Changing a minibinder against tetratricopeptide repeat protein 21B-like

The target was tetratricopeptide repeat protein 21B-like from Xenia sp. Carnegie-2017, possibly a single domain of it.

Target sequence: MASTDTLILGSINYYCRARFYTHLQNVCLQGLQKHGGDPVLTFWKAFGILMEDRVSEAIREFESIQESEEVVLCCLMALIYAHKKAQLIDKESVHELETRLKKIRTSVGENALYFAAMFLWHTVRHEKAREYVDRMLKMSNGSKEVF

Starting binder sequence: SEEEEEEEEKNEKEFEKAIDELIEKIQKGEIKTEEELEKAFEKIDKKFHLTLNHYMIIVLDILVFVDNPDLEDFAQKLLLKLLKEMFKKQEKKS

Here is the predicted structure of the unmutated complex.
Amino acid sequence: MASTDTLILGSINYYCRARFYTHLQNVCLQGLQKHGGDPVLTFWKAFGILMEDRVSEAIREFESIQESEEVVLCCLMALIYAHKKAQLIDKESVHELETRLKKIRTSVGENALYFAAMFLWHTVRHEKAREYVDRMLKMSNGSKEVF
Amino acid sequence: SEEEEEEEEKNEKEFEKAIDELIEKIQKGEIKTEEELEKAFEKIDKKFHLTLNHYMIIVLDILVFVDNPDLEDFAQKLLLKLLKEMFKKQEKKS
């Protein structure tokens, strides 16, 4: 399994922080031209797809790589996150994924922990930014209602 | 040695149980505040001599399984600190 280039990882982190999810997908695709089948690049491409709300497409991508040692943990977390965003939540699938997560989380390697931590950090930042925008829109709508 | 591997495996299983119990206490509302969580971390650390990876696992569990905004904020700040420490550790090995 080929290692992911440090420069590409830097670009991934930058685009996640900036929330430039189309650019994230493009940089991962460029890396995959050199390292076809790289599960880390596939994971971050799928993350970009997920953050653009293409949930079913992202789930298929995560499932295609979820057996890879380096991304198994972040894939489980991403799948749980993705299923919880669905309009109708499949509670049995979420429970099964959470059970798998609990079974493996103490036995994964440092790279798997690192990518899981990166995933959680970037989803937290995404959700906080979305919450801020939603509050601003409600405040604007509330002002209109007073008038 | 085989004896050392068996002791390590037992210690890791006891660690897993301790994490599960911590998360359960948080979910039941028995641990609600940052101060209470810090005391729980100290208790676990005293027993298991926690490594950087162990702290990361606990923080990830809180962020995945806990629905308490104050503890989530604490865990997010700790997550960033742990990420910086993991990155520094990798640079020193390079």
């Amino acid at each position: 399994m080929a290692s992911t280039d440090t420069l590409i990882l830097g670009s991934i982190n930058y685009y996640c922080r900036a929330r430039f999810y189309t650019h994230l997908q493009n940089v991962c695709l460029q890396g995959l031209q050199k390292h076809g089948g790289d599960p880390v690049l596939t994971f971050w491409k799928a993350f970009g797809i997920l953050m653009e709300d293409r949930v079913s497409e992202a789930i298929r991508e995560f499932e295609s790589i979820q057996e890879s040692e380096e991304v198994v943990l972040c894939c489980l977390m991403a799948l749980i996150y993705a299923h919880k965003k669905a309009q109708l939540i499949d509670k049995e699938s979420v429970h099964e994924l959470e059970t798998r997560l609990k079974k493996i989380r103490t036995s994964v390697g440092e790279n798997a922990l690192y990518f899981a931590a990166m995933f959680l950090w970037h989803t937290v930042r995404h959700e906080k930014a979305r919450e801020y925008v939603d509050r601003m829109l409600k405040m604007s709508n509330g002002s209109k209602e007073v008038f | 040695s085989e004896e050392e591997e068996e002791e390590e495996e037992k210690n890791e299983k006891e660690f897993e149980k301790a994490i599960d119990e911590l998360i359960e206490k948080i979910q039941k509302g028995e641990i609600k505040t940052e101060e209470e969580l810090e005391k729980a971390f100290e208790k676990i650390d005293k027993k298991f001599h926690l490594t950087l990876n162990h702290y990361m696992i606990i923080v990830l569990d809180i962020l995945v399984f806990v629905d308490n905004p104050d503890l989530e904020d604490f865990a997010q700040k700790l997550l960033l600190k742990l990420l910086k420490e993991m990155f520094k550790k990798q640079e020193k090995k390079s």

Nothing here was measured in an experiment; all structures and binding effects are computational predictions.

The first mutant carried I44M and F87V, and its predicted affinity improved on the starting design. Binder position 44 made no steady target contact as either isoleucine or methionine. On helix 4, Val87 only grazed the target's Tyr114, as Phe87 had, so the contacts did not explain the gain. Both changes were kept, and this mutant became the parent sequence.

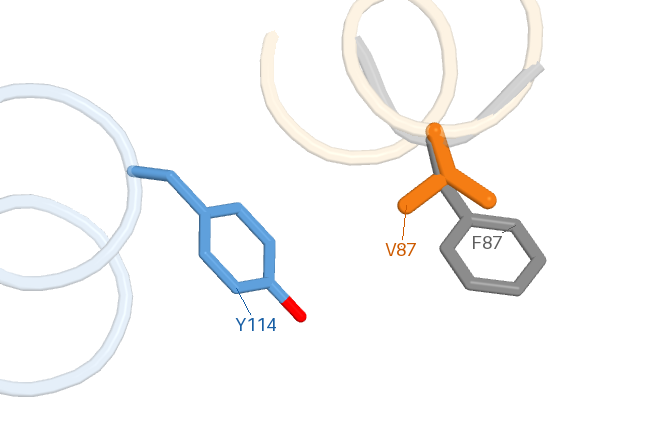
F87V beside target Tyr114, with the old side chain in gray, the new one in orange and the target in blue. Only one of the repeated predictions is pictured each time, with dashes for its possible hydrogen bonds; the text counts only contacts that most of the models share.

Once L60A, Q76A and L80Q were in the sequence, predicted affinity was about the same. The binder's Leu60 had rested against target Met77, Ala117 and Leu120, whereas alanine barely reached Met77 and Leu120. Binder Ala76 gave up glutamine's hydrogen bond to target Lys128, while Gln80 still lay against target Trp121. A new salt bridge from binder Asp73 to Lys128 may have offset the losses. The parent sequence stayed as it was.

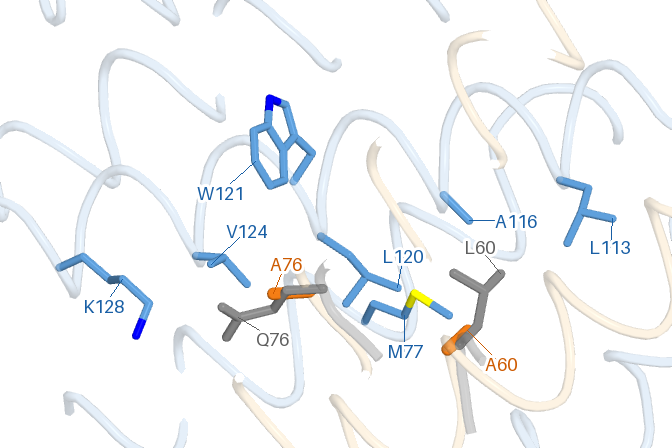
L60A and Q76A with target residues including Met77, Leu120, Val124 and Lys128.

Carrying K43E and I57T, the modelled complex appeared about as stable as that of the parent sequence. Binder position 43 had no steady target contact with either charge. On helix 3, Ile57 had touched the target's Arg105, Thr106 and Leu113, and threonine kept only Arg105. A small, uncharged polar residue therefore seemed tolerable there, although neither change was carried forward.

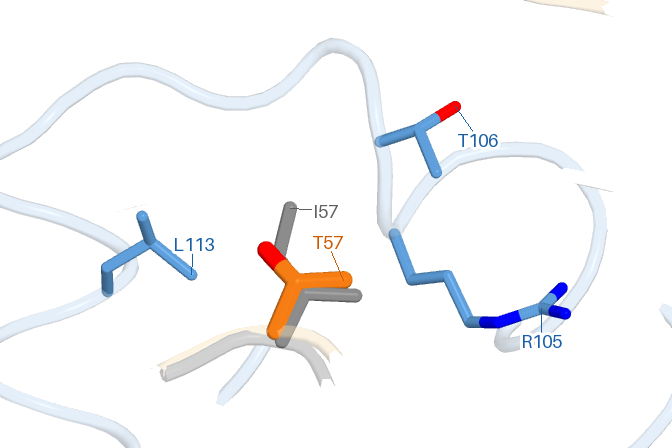
I57T with target Arg105, Thr106 and Leu113.

With D61N, L63F and L83P, the binder was predicted to bind far less readily. It could not be placed reliably on the target, leaving only the old contacts as clues. Binder Asp61 had formed a salt bridge with target Arg105, while Leu63 had met target Leu120 and Leu83 had covered target Tyr114, Ala117 and Trp121. Proline lacks the backbone hydrogen that helices use for bonding and may have disrupted helix 4, but the lost charge or bulkier phenylalanine could also have contributed.

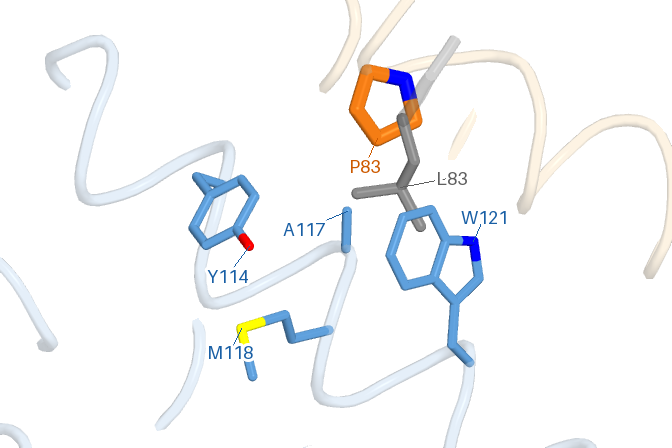
L83P with target Tyr114, Ala117, Met118 and Trp121.

When I19M, N53T and I62V went into the binder, predicted affinity fell. Binder position 19 remained at the fringe of the interface, and position 62 still had no steady partner. The clearest difference was at binder Asn53, which had hydrogen bonded to target Glu110 and nestled against it and Leu113. The shorter threonine only brushed them, making it the likeliest cause, though it was not tested alone.

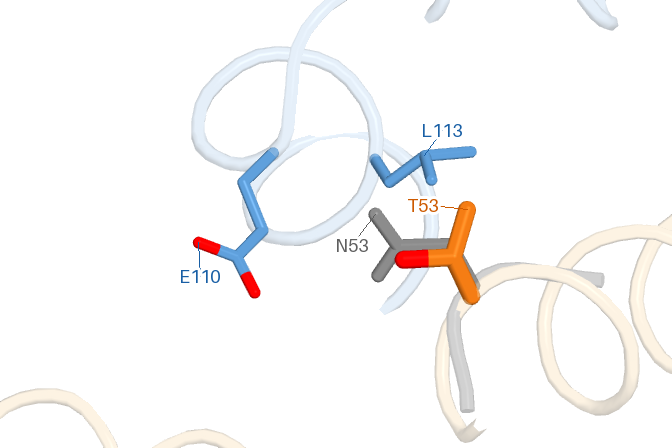
N53T with target Glu110 and Leu113.

The next changes were D20Y and V87Y, and the predicted hold on the target loosened. Binder Asp20 had formed a salt bridge with target Arg105, which the uncharged tyrosine hardly touched. Binder Tyr87 made no more of target Tyr114 than valine had. New contacts from binder Leu83 and Gln90 to target Met118 and Asn111, respectively, apparently could not make up for the missing charge pair.

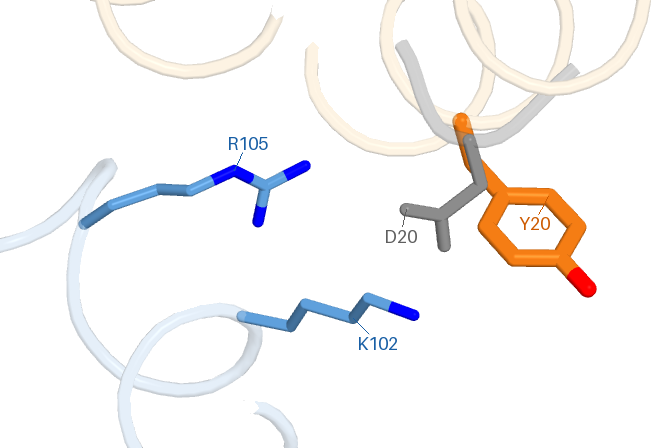
D20Y with target Lys102 and Arg105.

For F65H, L83F and M86I, the prediction was a steep decline in affinity, with no trustworthy bound structure. Binder Phe65 had lain along target Glu98, Leu101 and Lys102, where histidine would offer a smaller, more polar ring. Binder Leu83 and Met86 had shared the surface around target Tyr114, which might fit a rigid ring or a branched isoleucine poorly. These possibilities could not be separated.

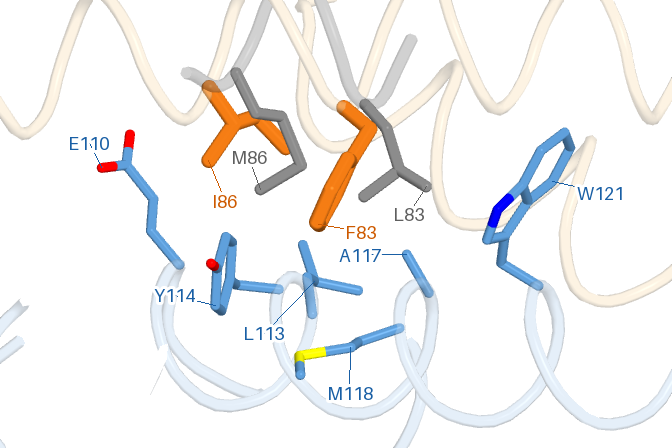
L83F and M86I with target residues including Leu113, Tyr114, Ala117 and Trp121.

Once E16N and I57F were in place, computed affinity was lower. Binder Asn16 traded glutamate's contacts with target Thr106 for hydrogen bonds to Arg105 and the Lys102 backbone. Binder Phe57 kept isoleucine's partners, and other residues gained packing, but binder Asn53 lost its hydrogen bond to target Glu110. The larger ring may have nudged helix 3, although the contacts gave no clear explanation.

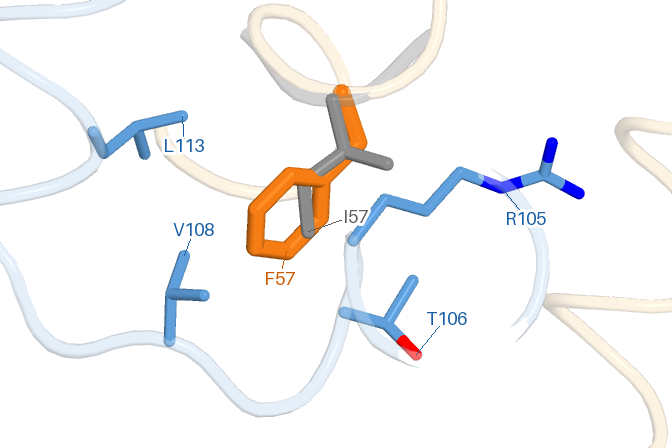
I57F with target Arg105, Thr106, Val108 and Leu113.

Carrying I57V, D61V and K89L, the modelled complex appeared less stable than that of the parent sequence. Binder Val57 no longer reached target Thr106, but threonine had lost that contact without evident cost. The more probable cause was the removal of salt bridges, from binder Asp61 to target Arg105 and from binder Lys89 to target Glu110. Binder Glu16 picked up a bridge to Arg105, apparently without compensating in full.

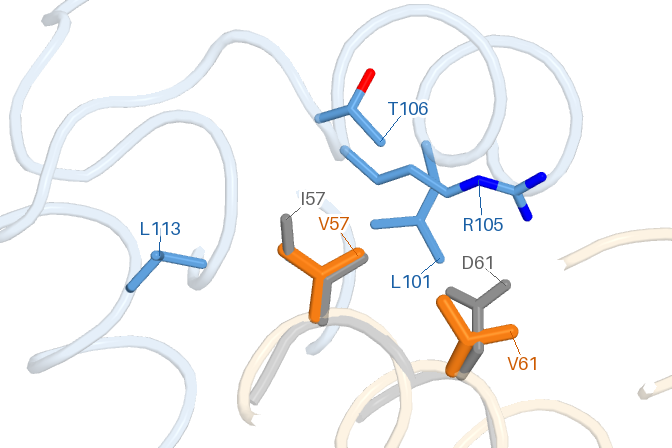
I57V and D61V with target Leu101, Arg105, Thr106 and Leu113.

With E16N and L79Y, the binder was expected to bind far less readily. Binder Asn16 again hydrogen bonded to target Lys102 and Arg105. Binder Leu79 had sat among the target's Ala117, Leu120 and Trp121; tyrosine lost Leu120 and formed hydrogen bonds to the backbone of the other two. This hydrophobic patch probably suited leucine better than a long ring with a polar tip, although E16N, present in both mutants that tested it with a loss, may have shared the blame.

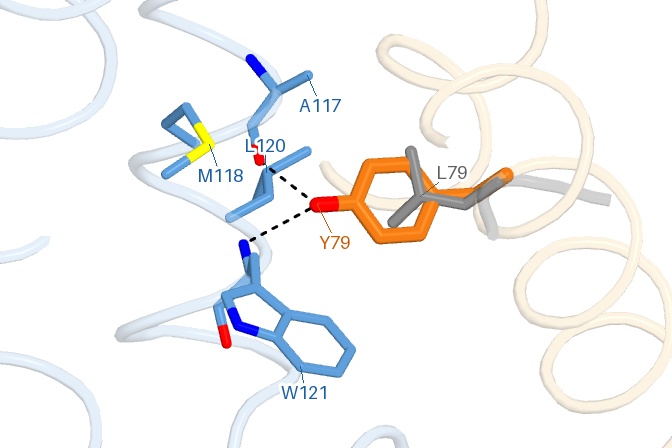
L79Y with target Ala117, Met118, Leu120 and Trp121, the old binder overlaid on the new pose.

When I57E and F65K went in, predicted affinity fell sharply, and no dependable binding arrangement emerged. Both changes put charges where hydrophobic side chains had been. Binder Glu57 would have faced target Leu113 as well as Arg105, and binder Lys65 would have met target Leu101 and the like-charged Lys102. Nearby opposite charges seemingly did not replace the nonpolar packing.

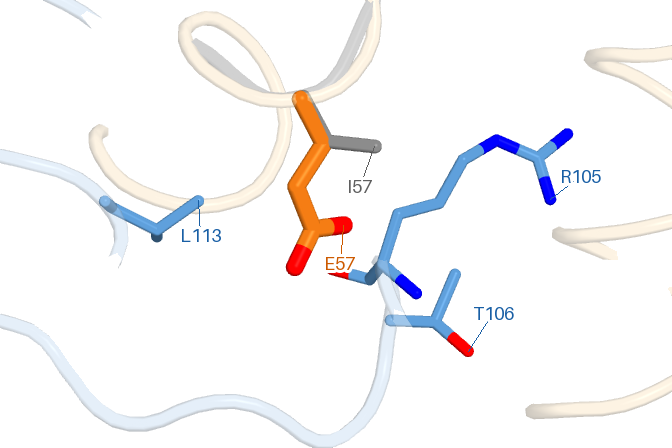
I57E with target Arg105, Thr106 and Leu113, the mutant overlaid on the earlier design's pose.

Next came L60F, Q76I and L83E, and the predicted hold was much looser. Binder Phe60 spread onto target Leu73, Leu113 and Ala116, but its helix 3 neighbors Asn53, Met56 and Ile57 lost contacts, suggesting crowding. Binder Ile76 lay against target Trp121 and Val124, leaving Lys128 to pair with binder Asp73. Binder Glu83 abandoned leucine's packing and barely reached target Tyr114, as might be expected of a charge facing a greasy surface.

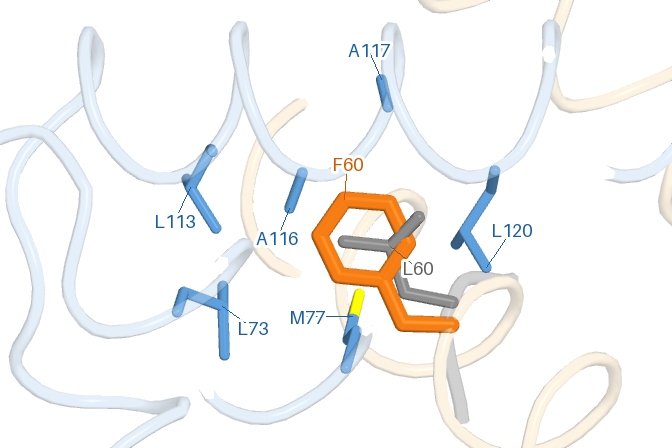
L60F with target Leu73, Met77, Leu113, Ala116, Ala117 and Leu120.

For E12T, Q76A and L83M, predicted affinity improved over the parent sequence. Binder position 12 still only skimmed target Thr106, and Ala76 lost glutamine's contacts with target Val124 and Lys128. Binder Met83 kept target Tyr114 and Ala117 while exchanging Trp121 for Met118. The binder's Leu60, Met86 and Val87 also settled against target Ala116, Glu110 and Tyr114, respectively. Flexible methionine may have allowed a closer fit, though no mutant isolated it. All three changes entered the parent sequence.

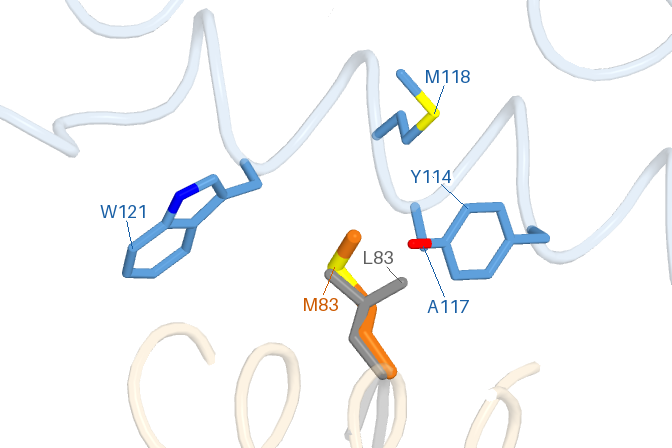
L83M with target Tyr114, Ala117, Met118 and Trp121, the old binder overlaid on the new pose.

Once D61Y and K77R were added to this new parent sequence, predicted affinity was lower. Binder position 77 had no steady target contact before or after. Binder Tyr61 leaned on target Lys102 and Arg105 but could not reproduce aspartate's salt bridge, again suggesting that charge mattered more than extra surface there.

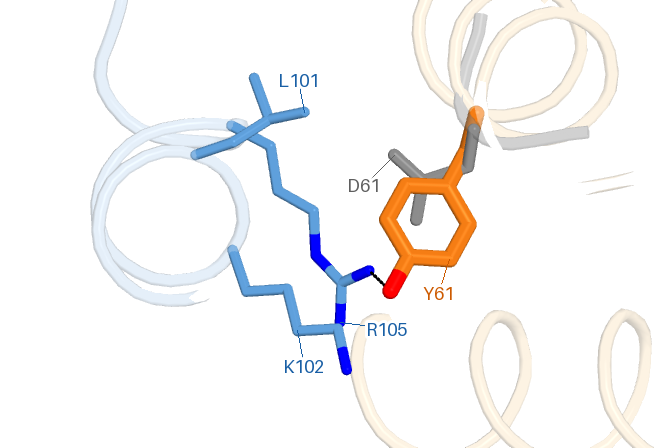
D61Y with target Leu101, Lys102 and Arg105.

Carrying M83R and V87K, the modelled complex appeared far less stable. Binder Arg83 kept only target Ala117, Lys87 lost valine's contact with target Tyr114, and binder Met86 came away from target Glu110. Charged groups are costly to remove from water, so they probably suited this largely nonpolar patch poorly.

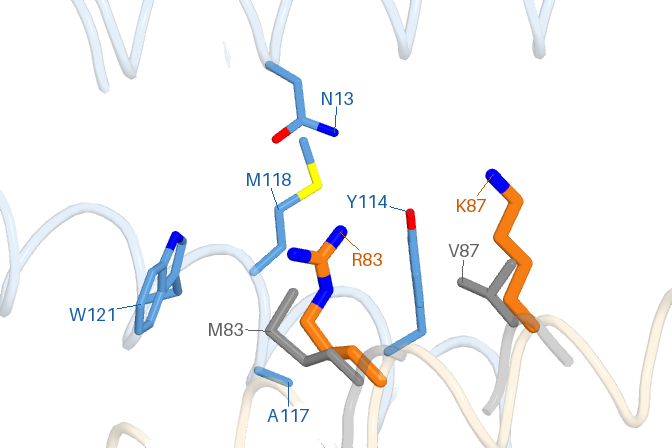
M83R and V87K with target residues including Tyr114, Ala117, Met118 and Trp121.

The best design overall combined I44M and F87V with E12T, Q76A and L83M, and was predicted to bind better than the starting binder.

Final sequence: SEEEEEEEEKNTKEFEKAIDELIEKIQKGEIKTEEELEKAFEKMDKKFHLTLNHYMIIVLDILVFVDNPDLEDFAAKLLLKLMKEMVKKQEKKS

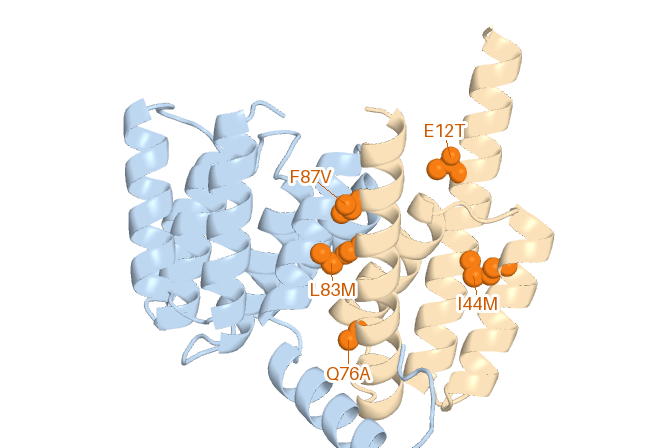
The final complex, with the target in pale blue, the binder in pale orange and side chains that differ from the start as orange spheres.

Against this target, the predictions favored a hydrophobic face on binder helices 3 and 4. Leu60, Leu63, Val64 and Leu79 surrounded target Leu120, Phe65 covered target Leu101, and Met83, Met86 and Val87 gathered around target Tyr114. Binder position 83 did best with methionine or leucine, and position 57 with isoleucine or threonine, while positions 60 and 76 tolerated alanine. Around that face, the predictions favored acidic side chains at binder positions 20 and 61 for target Arg105, with Asn53 and Lys89 facing target Glu110.

They disfavored removing those salt bridges, placing charges at binder positions 57, 65, 83 or 87, putting proline in helix 4, and introducing aromatic rings at 57, 60, 79 or 83. Every mutant combined several changes, so these preferences remain inferences, best supported where the pattern recurred: acidic partners for target Arg105, and a flexible, nonpolar side chain at binder position 83.